# Fitting a nanobody to the strands and loops of a DUF7264 protein

A surface built largely from β-strands poses a mixed chemical problem. Its small nonpolar side chains offer little to grip, while its hydroxyls, charges and exposed backbone groups need new partners when water is displaced. The target here was such a surface on a DUF7264 domain-containing protein from Nocardioides, and the binder was a nanobody. All structures and binding effects described were computed, and none was measured.

Target sequence: MSCSFSMGIDPEYVDLNLTTGADFTCTGELDQDFPAGSTLSLVFTTESPTSWAATITGPEAVWQVDKAAADTVPDGTGVRLVYVNGSTDQVWAAGKVRRHG

Starting nanobody: DVQLVESGGGLVQPGGSLRLSCAYSGSVDAINQIDWYRQAPGKERELVAGITFQHYSPADSTNYADSVKGRFTISRDSAKNTVYLQMNSLKPEDTAVYYCNAIIVGYDPTERYWGQGTQVTVSS

Co-folded model of the target and the binder:
């Protein structure tokens, strides 16, 4: 599954689609490299997992979450896409988990 | 809460090496990233290197300030709850207090925790 997102101060509402028994994969891309020190995370209302951090390489943010971990997140769980760098803390998107299967 | 303790600083000659340690404890499963920062006298604190914890993949991701690329390596030993900064080819410009910083990205506000720092001095 691929996803796209935009940088900004006006977060979008999005659903995070998870398929039971499948790995979660997602790639986002900026117009330029992420600054050093950047994190981009999918943050849940659950205590376990609390969040999934993307692997950042240049302008790309990639999630590759094994199905065992992905299956632990219930349908309807609140989720936010949160960017952090230094003192910067921004919510780029917010929504809920939609579980298929 | 997360506690951080830096160690490994000291006096070293130009061209030498040091390895800094950042021992982390407390809510360790919640940590998203640990960064090393440094602050030289009269200057602002600056990012040196960061490591993003990958709980679902065999390898963490890392990033570096341009001034240290190729010379410094950040790594983690999750069994020891310790992040390391291997500093090679040290220059007088690397002289600073080095701090580690832990970031927990939560649904309610992001939490940031700092250590007290360790001094690195590079001089002949």
């Amino acid at each position: 599954m691929s996803c796209s997102f935009s940088m900004g101060i006006d977060p979008e509402y999005v659903d995070l689609n998870l398929t039971t028994g499948a790995d979660f994969t997602c790639t986002g891309e900026l117009d330029q490299d992420f600054p050093a020190g950047s994190t981009l995370s999918l943050v849940f209302t659950t205590e376990s997992p609390t969040s999934w951090a993307a692997t950042i390489t240049g302008p790309e943010a990639v999630w590759q979450v094994d199905k065992a971990a992905a299956d632990t997140v219930p349908d309807g769980t609140g989720v936010r896409l949160v960017y952090v760098n230094g003192s910067t803390d921004q919510v780029w998107a917010a929504g809920k988990v939609r579980r298929h299967g | 809460d997360v506690q951080l303790v830096e160690s490994g600083g000291g006096l070293v000659q130009p061209g030498g090496s040091l390895r800094l340690s950042c021992a982390y404890s407390g809510s360790v499963d919640a940590i998203n990233q640990i960064d090393w920062y440094r602050q030289a006298p009269g200057k602002e604190r600056e990012l040196v290197a960061g490591i993003t914890f990958q709980h679902y993949s065999p390898a963490d991701s890392t990033n570096y300030a341009d001034s240290v690329k190729g010379r410094f390596t950040i790594s983690r030993d999750s069994a020891k709850n310790t992040v390391y900064l291997q500093m090679n080819s040290l220059k007088p410009e690397d002289t600073a207090v080095y701090y580690c910083n832990a970031i927990i990205v939560g649904y309610d506000p992001t939490e940031r925790y700092w250590g007290q720092g360790t001094q690195v001095t590079v001089s002949s």

Residues are numbered sequentially along each chain, without an antibody numbering scheme. Each design applied swaps to the best nanobody so far, called the working design.

At the start, CDR1 hydrogen-bonded to target Ser51 and Gly37, CDR2 reached target Trp52 and Thr55, and CDR3 stretched from target Val43 and Arg80 to Asp89. Framework residues lay against target Ala36 and Gly37.

## CDR3 and the neighbouring loops

The first design combined G106Y and T110I and was predicted to be strongly beneficial. Binder Gly106 had only grazed target Val43, whereas tyrosine lay against target Ser48 and Pro49 and hydrogen-bonded to the Thr46 backbone, while its own backbone bonded to Arg80. Binder Ile110 gave up threonine's hydrogen bonds to target Asp89, but binder Arg112 gained a salt bridge there. The added aromatic surface plausibly helped, although neither swap was tested alone. This became the working design.

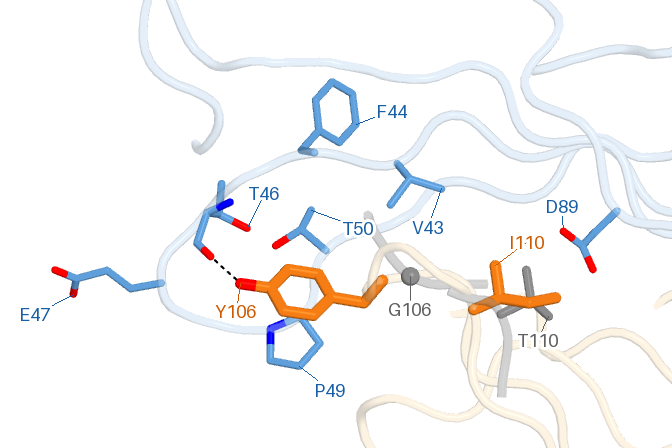
G106Y and T110I near target Thr46, Pro49 and Asp89, with old side chains gray, new ones orange and target residues blue. Throughout, dashed lines are the polar contacts of just the one model drawn; some don't hold up in repeat predictions, and the text doesn't count them.

N32Y, V105L and I110Y together were predicted to be strongly deleterious. Binder Asn32 had hydrogen-bonded to target Ser41, while Val105 and Ile110 had touched target Val43 and Asp89. All the replacements were bulkier, but the variant could not be placed reliably, so crowding remained a guess.

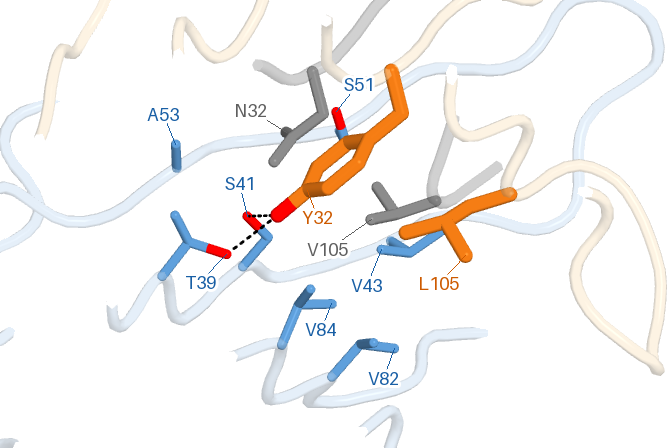
N32Y and V105L near target Ser41, Val43 and Ser51.

The pair F53E and I110D was also predicted to be strongly deleterious, again without a dependable binding geometry. Binder Phe53 had made only slight contact with target Ala53. Aspartate at binder position 110 would have put a negative charge beside target Asp89, making repulsion a reasonable suspicion.

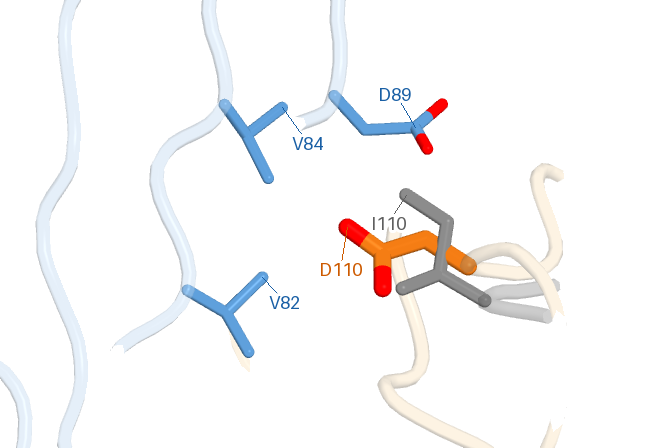
I110D laid onto the earlier design's pose, near target Val82, Val84 and Asp89.

A design carrying A30V, Y56H and D108F was predicted to be strongly deleterious. Binder Val30 kept alanine's contact with target Pro49, and Phe108 reached target Val91 where aspartate had skimmed Arg80. Binder His56 stayed against target Trp52 but exchanged Val65 for Ala69. A smaller, more polar ring may have suited this nonpolar patch less well, though the contacts did not account for so large a loss.

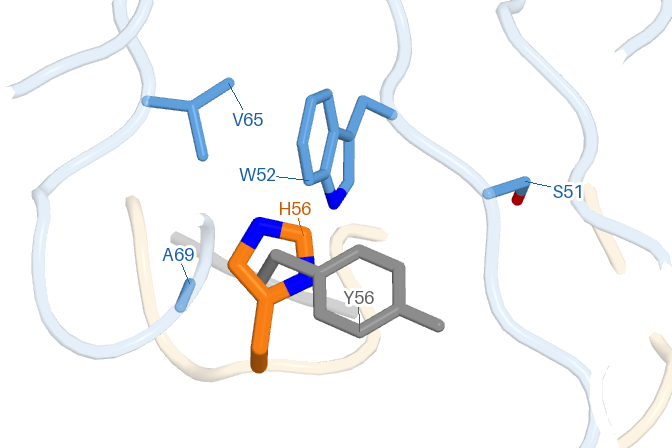
Y56H near target Trp52, Val65 and Ala69, with the old binder laid onto the new pose.

## Around target Arg80 and Asp89

For Y107Q with I110Y, the predicted effect was strongly deleterious. Binder residue 107 only brushed target Arg80 before and after the swap. Binder Tyr110 kept contact with target Asp89, added Val82 and hydrogen-bonded to the Gln90 backbone. These additional contacts left the outcome unexplained, and the working design was retained.

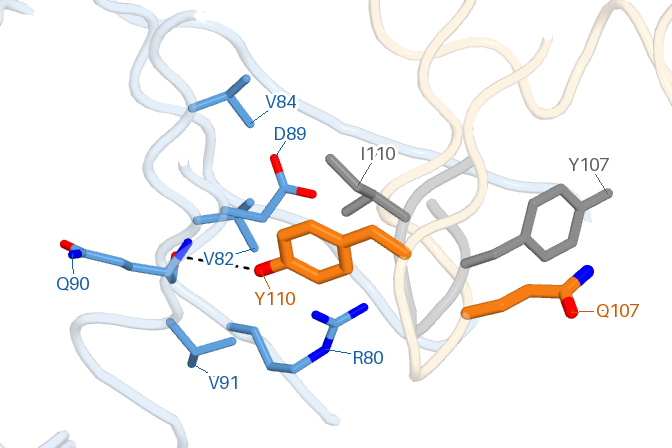
I110Y and Y107Q near target Arg80, Val82, Asp89 and Gln90.

V105L, D108E and I110T were together predicted to be beneficial. Binder Leu105 extended valine's contact with target Val43 to Val82 and Val84, and its backbone bonded to Arg80. Binder Glu108, one methylene longer than aspartate, formed a salt bridge with target Arg80, while the restored Thr110 hydrogen-bonded to target Asp89. Each side chain seemed matched to its surroundings, and all three swaps entered the working design.

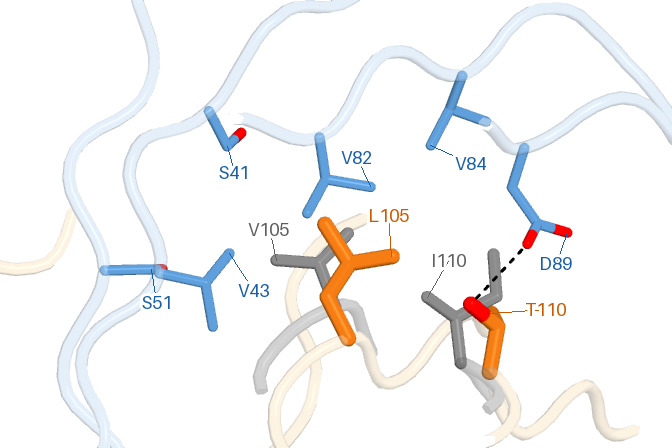
V105L and I110T near target Val43, Val82, Val84 and Asp89.

Combining Q54L with E108D was predicted to be deleterious. Binder Leu54 still touched target Ala53 but could not reproduce glutamine's hydrogen bond to its backbone. Shortening binder residue 108 removed the salt bridge to target Arg80. Either lost polar interaction could have contributed.

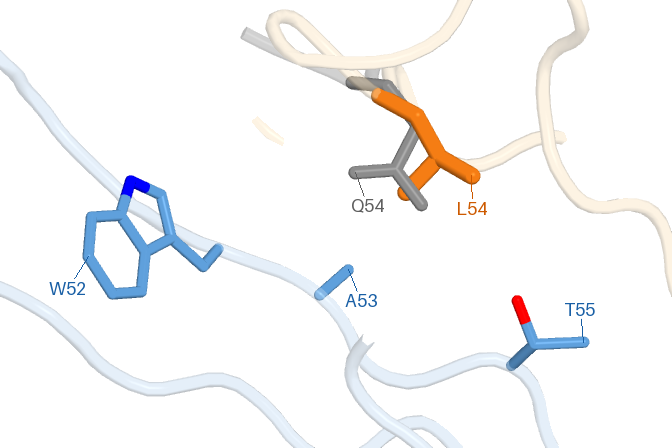
Q54L near target Trp52, Ala53 and Thr55.

The swaps I103A, Y106V and Y107F were predicted to be strongly deleterious as a group. Binder Ala103 lost isoleucine's marginal contact with target Val84, and Phe107 remained as peripheral to target Arg80 as tyrosine had been. Binder Val106 still met target Pro49 but lost Thr45 and the hydrogen bond to Thr46. The salt bridge from binder Glu108 also disappeared, suggesting that the disturbance spread along CDR3.

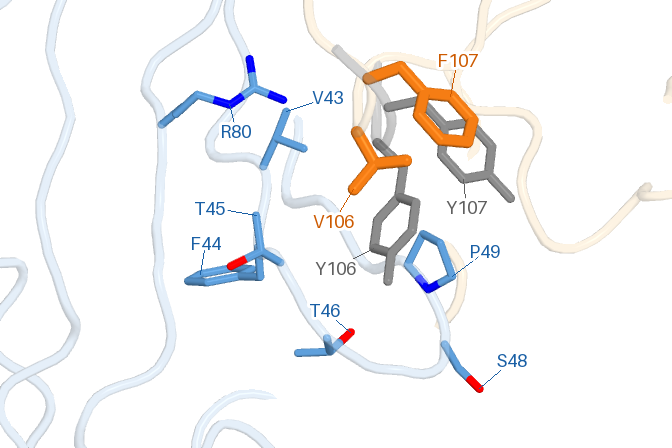
Y106V and Y107F near target Thr45, Thr46, Pro49 and Arg80.

## The target's Gly86–Asp89 turn

D29E, H55Y and R112L gave a design predicted to be strongly deleterious. Binder residue 29 stayed at the fringe of target Pro49, while Tyr55 lost histidine's contacts with target Thr50 and Ser51. Binder Arg112 had hydrogen-bonded to the backbone of target Gly86 and Ser87 and paired with Asp89. Leucine, with neither side-chain donors nor charge, made no lasting contact.

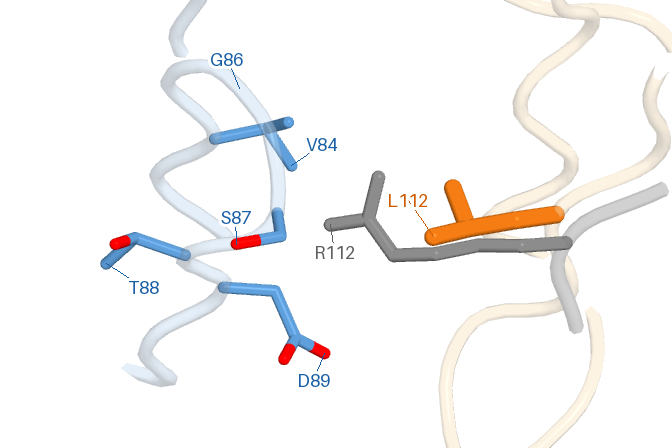
R112L near target Gly86, Ser87 and Asp89.

The next design, with Q33E, Y106Q and R112V, was likewise predicted to be strongly deleterious. Binder Glu33 kept a hydrogen bond to target Thr39 but lost the packing against it. Binder Gln106 preserved tyrosine's hydrogen bonds, though not its contact with target Thr45. Binder Val112 disengaged from the turn, plausibly the largest chemical loss.

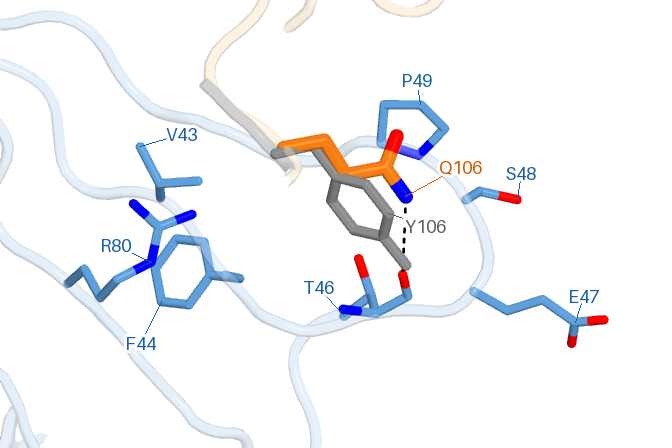
Y106Q near target Thr46, Pro49 and Arg80.

Q33N with R112H was predicted to be deleterious. The shorter binder Asn33 lost the hydrogen bond to target Thr39. Binder His112 hydrogen-bonded to target Asp89 but supplied neither the salt bridge nor the backbone bonds, presumably because histidine is shorter than arginine and mostly uncharged. Binder Leu105 also withdrew from target Val82 and Val84.

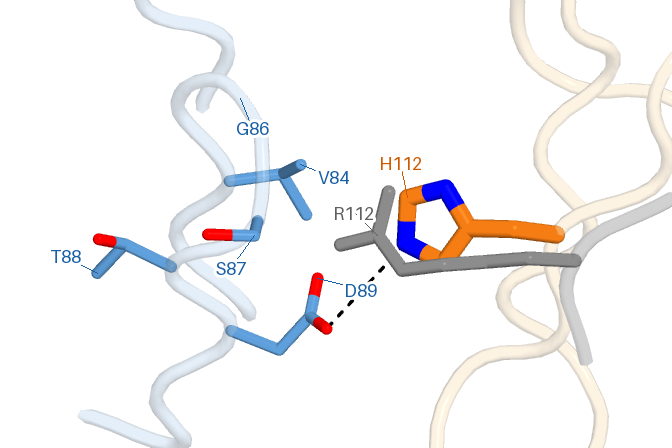
R112H near target Gly86, Ser87 and Asp89.

A design joining Y56H, T110V and R112H was predicted to be deleterious as well. Binder His56 touched only target Ala69, giving up Trp52, Val65 and a hydrogen bond to the Ala53 backbone. Binder Val110 had threonine's shape but no hydroxyl for target Asp89, and His112 again bonded only to that aspartate. The working design was unchanged.

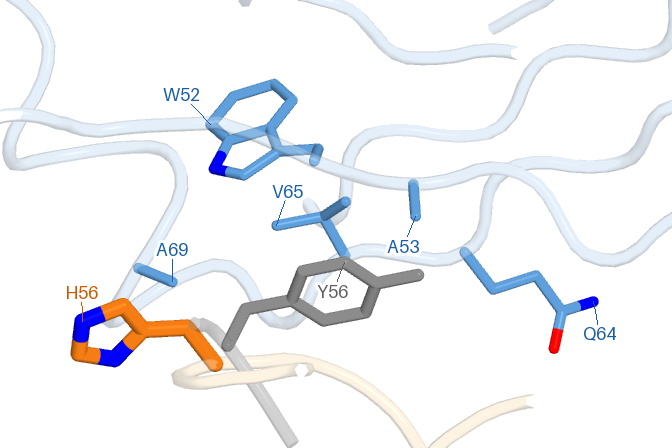
Y56H near target Trp52, Ala53, Val65 and Ala69.

## Across the strand face and its edges

Q33N paired with P109G was predicted to be beneficial. Binder Asn33 rested against target Thr39 without glutamine's hydrogen bond, and neither proline nor glycine at binder position 109 made persistent contact. The whole pose shifted, however. Binder Asn32 gained a hydrogen bond to target Ser41, Leu47 met target Ala36 and Tyr56 reached target Pro49, while Leu105 lost its backbone bond to target Arg80.

Since Q33N had also appeared in an unfavorable combination, a more flexible CDR3 was a tempting explanation, but P109G was never isolated. Both swaps joined the working design.

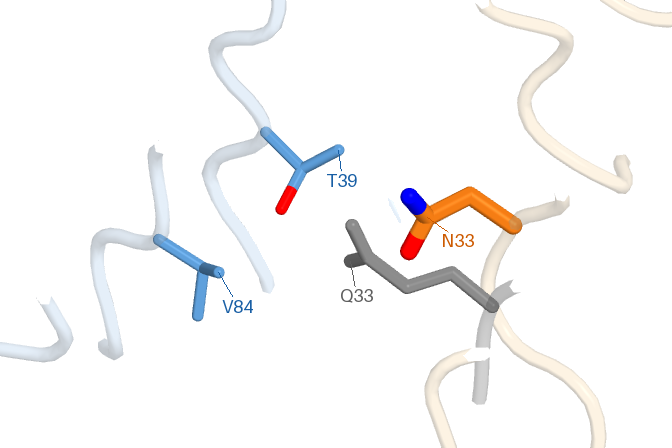
Q33N near target Thr39 and Val84.

Y106S and Y107G were jointly predicted to be deleterious. In the shifted pose, binder Tyr106 had touched only target Thr50, while Tyr107 had lain against target Phe44, Thr45, Gly78, Val79 and Arg80. The small replacements made backbone hydrogen bonds, both to target Arg80 and, for Gly107, to Phe44. These apparently did not compensate for the missing rings.

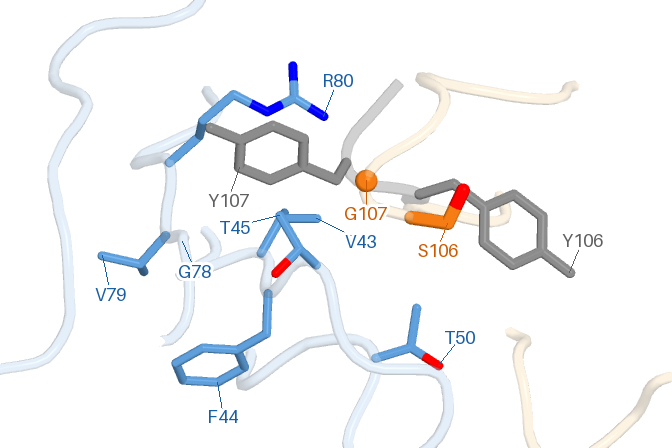
Y107G and Y106S near target Phe44, Thr45, Thr50 and Arg80.

Q54D with S57P was predicted to be deleterious. Binder Asp54 hydrogen-bonded to target Thr55 instead of the Ala53 backbone. Binder Pro57 lost serine's packing and hydrogen bond with target Gln64, and the adjacent Tyr56 lost its backbone pairing with target Asp66. Proline's rigid backbone may have distorted this stretch of CDR2.

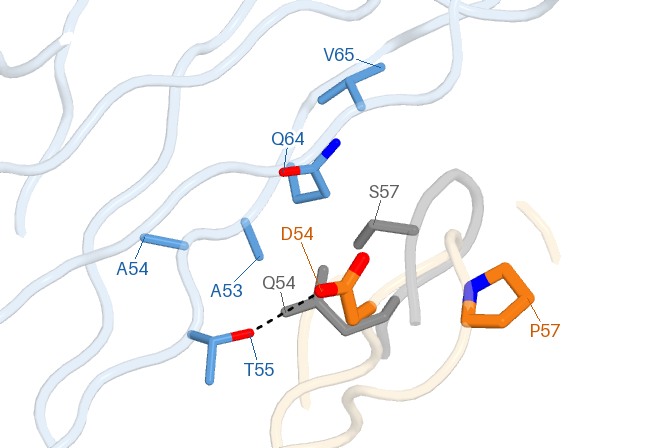
Q54D and S57P near target Ala53, Thr55 and Gln64.

The combination of A30E, N32D and Y107F was predicted to be strongly deleterious. Binder Glu30 lost alanine's faint contact with target Thr50, and Asp32 kept the hydrogen bond to target Ser51 but not Ser41. Binder Phe107 preserved tyrosine's contacts and added target Val43, so the new charges in CDR1 seemed the likelier cause. CDR2 also lost its bonds to target Gln64 and Asp66.

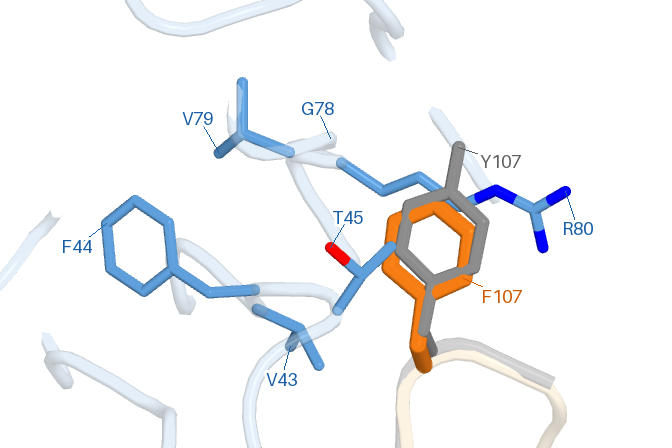
Y107F near target Phe44, Thr45, Val79 and Arg80.

## What the target asks of a binder

The best design overall was the one produced by Q33N and P109G. It differed from the start by Q33N, V105L, G106Y, D108E and P109G, and its binding was predicted to be far better, with a confidently modelled interface.

Final nanobody: DVQLVESGGGLVQPGGSLRLSCAYSGSVDAINNIDWYRQAPGKERELVAGITFQHYSPADSTNYADSVKGRFTISRDSAKNTVYLQMNSLKPEDTAVYYCNAIILYYEGTERYWGQGTQVTVSS

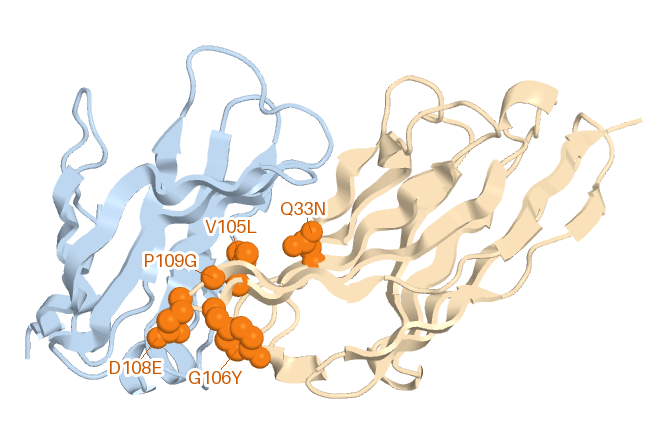
The final complex, with the target pale blue, the binder pale orange and side chains that differ from the start as orange spheres.

Because swaps came in groups, preferences at single positions were inferred. In CDR3, the predictions favored leucine at 105 against target Val43, tyrosines at 106 and 107 beside the target's Phe44–Thr50 stretch and Arg80, and a hydroxyl at 110 with arginine at 112 for the Gly86–Asp89 turn. Glu108 and Gly109 accompanied gains, although neither was a main contact in the final pose.

Elsewhere, they favored neutral amides at binder positions 32 and 54 for the target's serines and Ala53 backbone, tyrosine at 56 against target Trp52, and serine at 57 beside target Gln64. They disfavored combinations that replaced Arg112, shrank the tyrosines, put proline at 57, or introduced acidic side chains at 110 or around Asn32.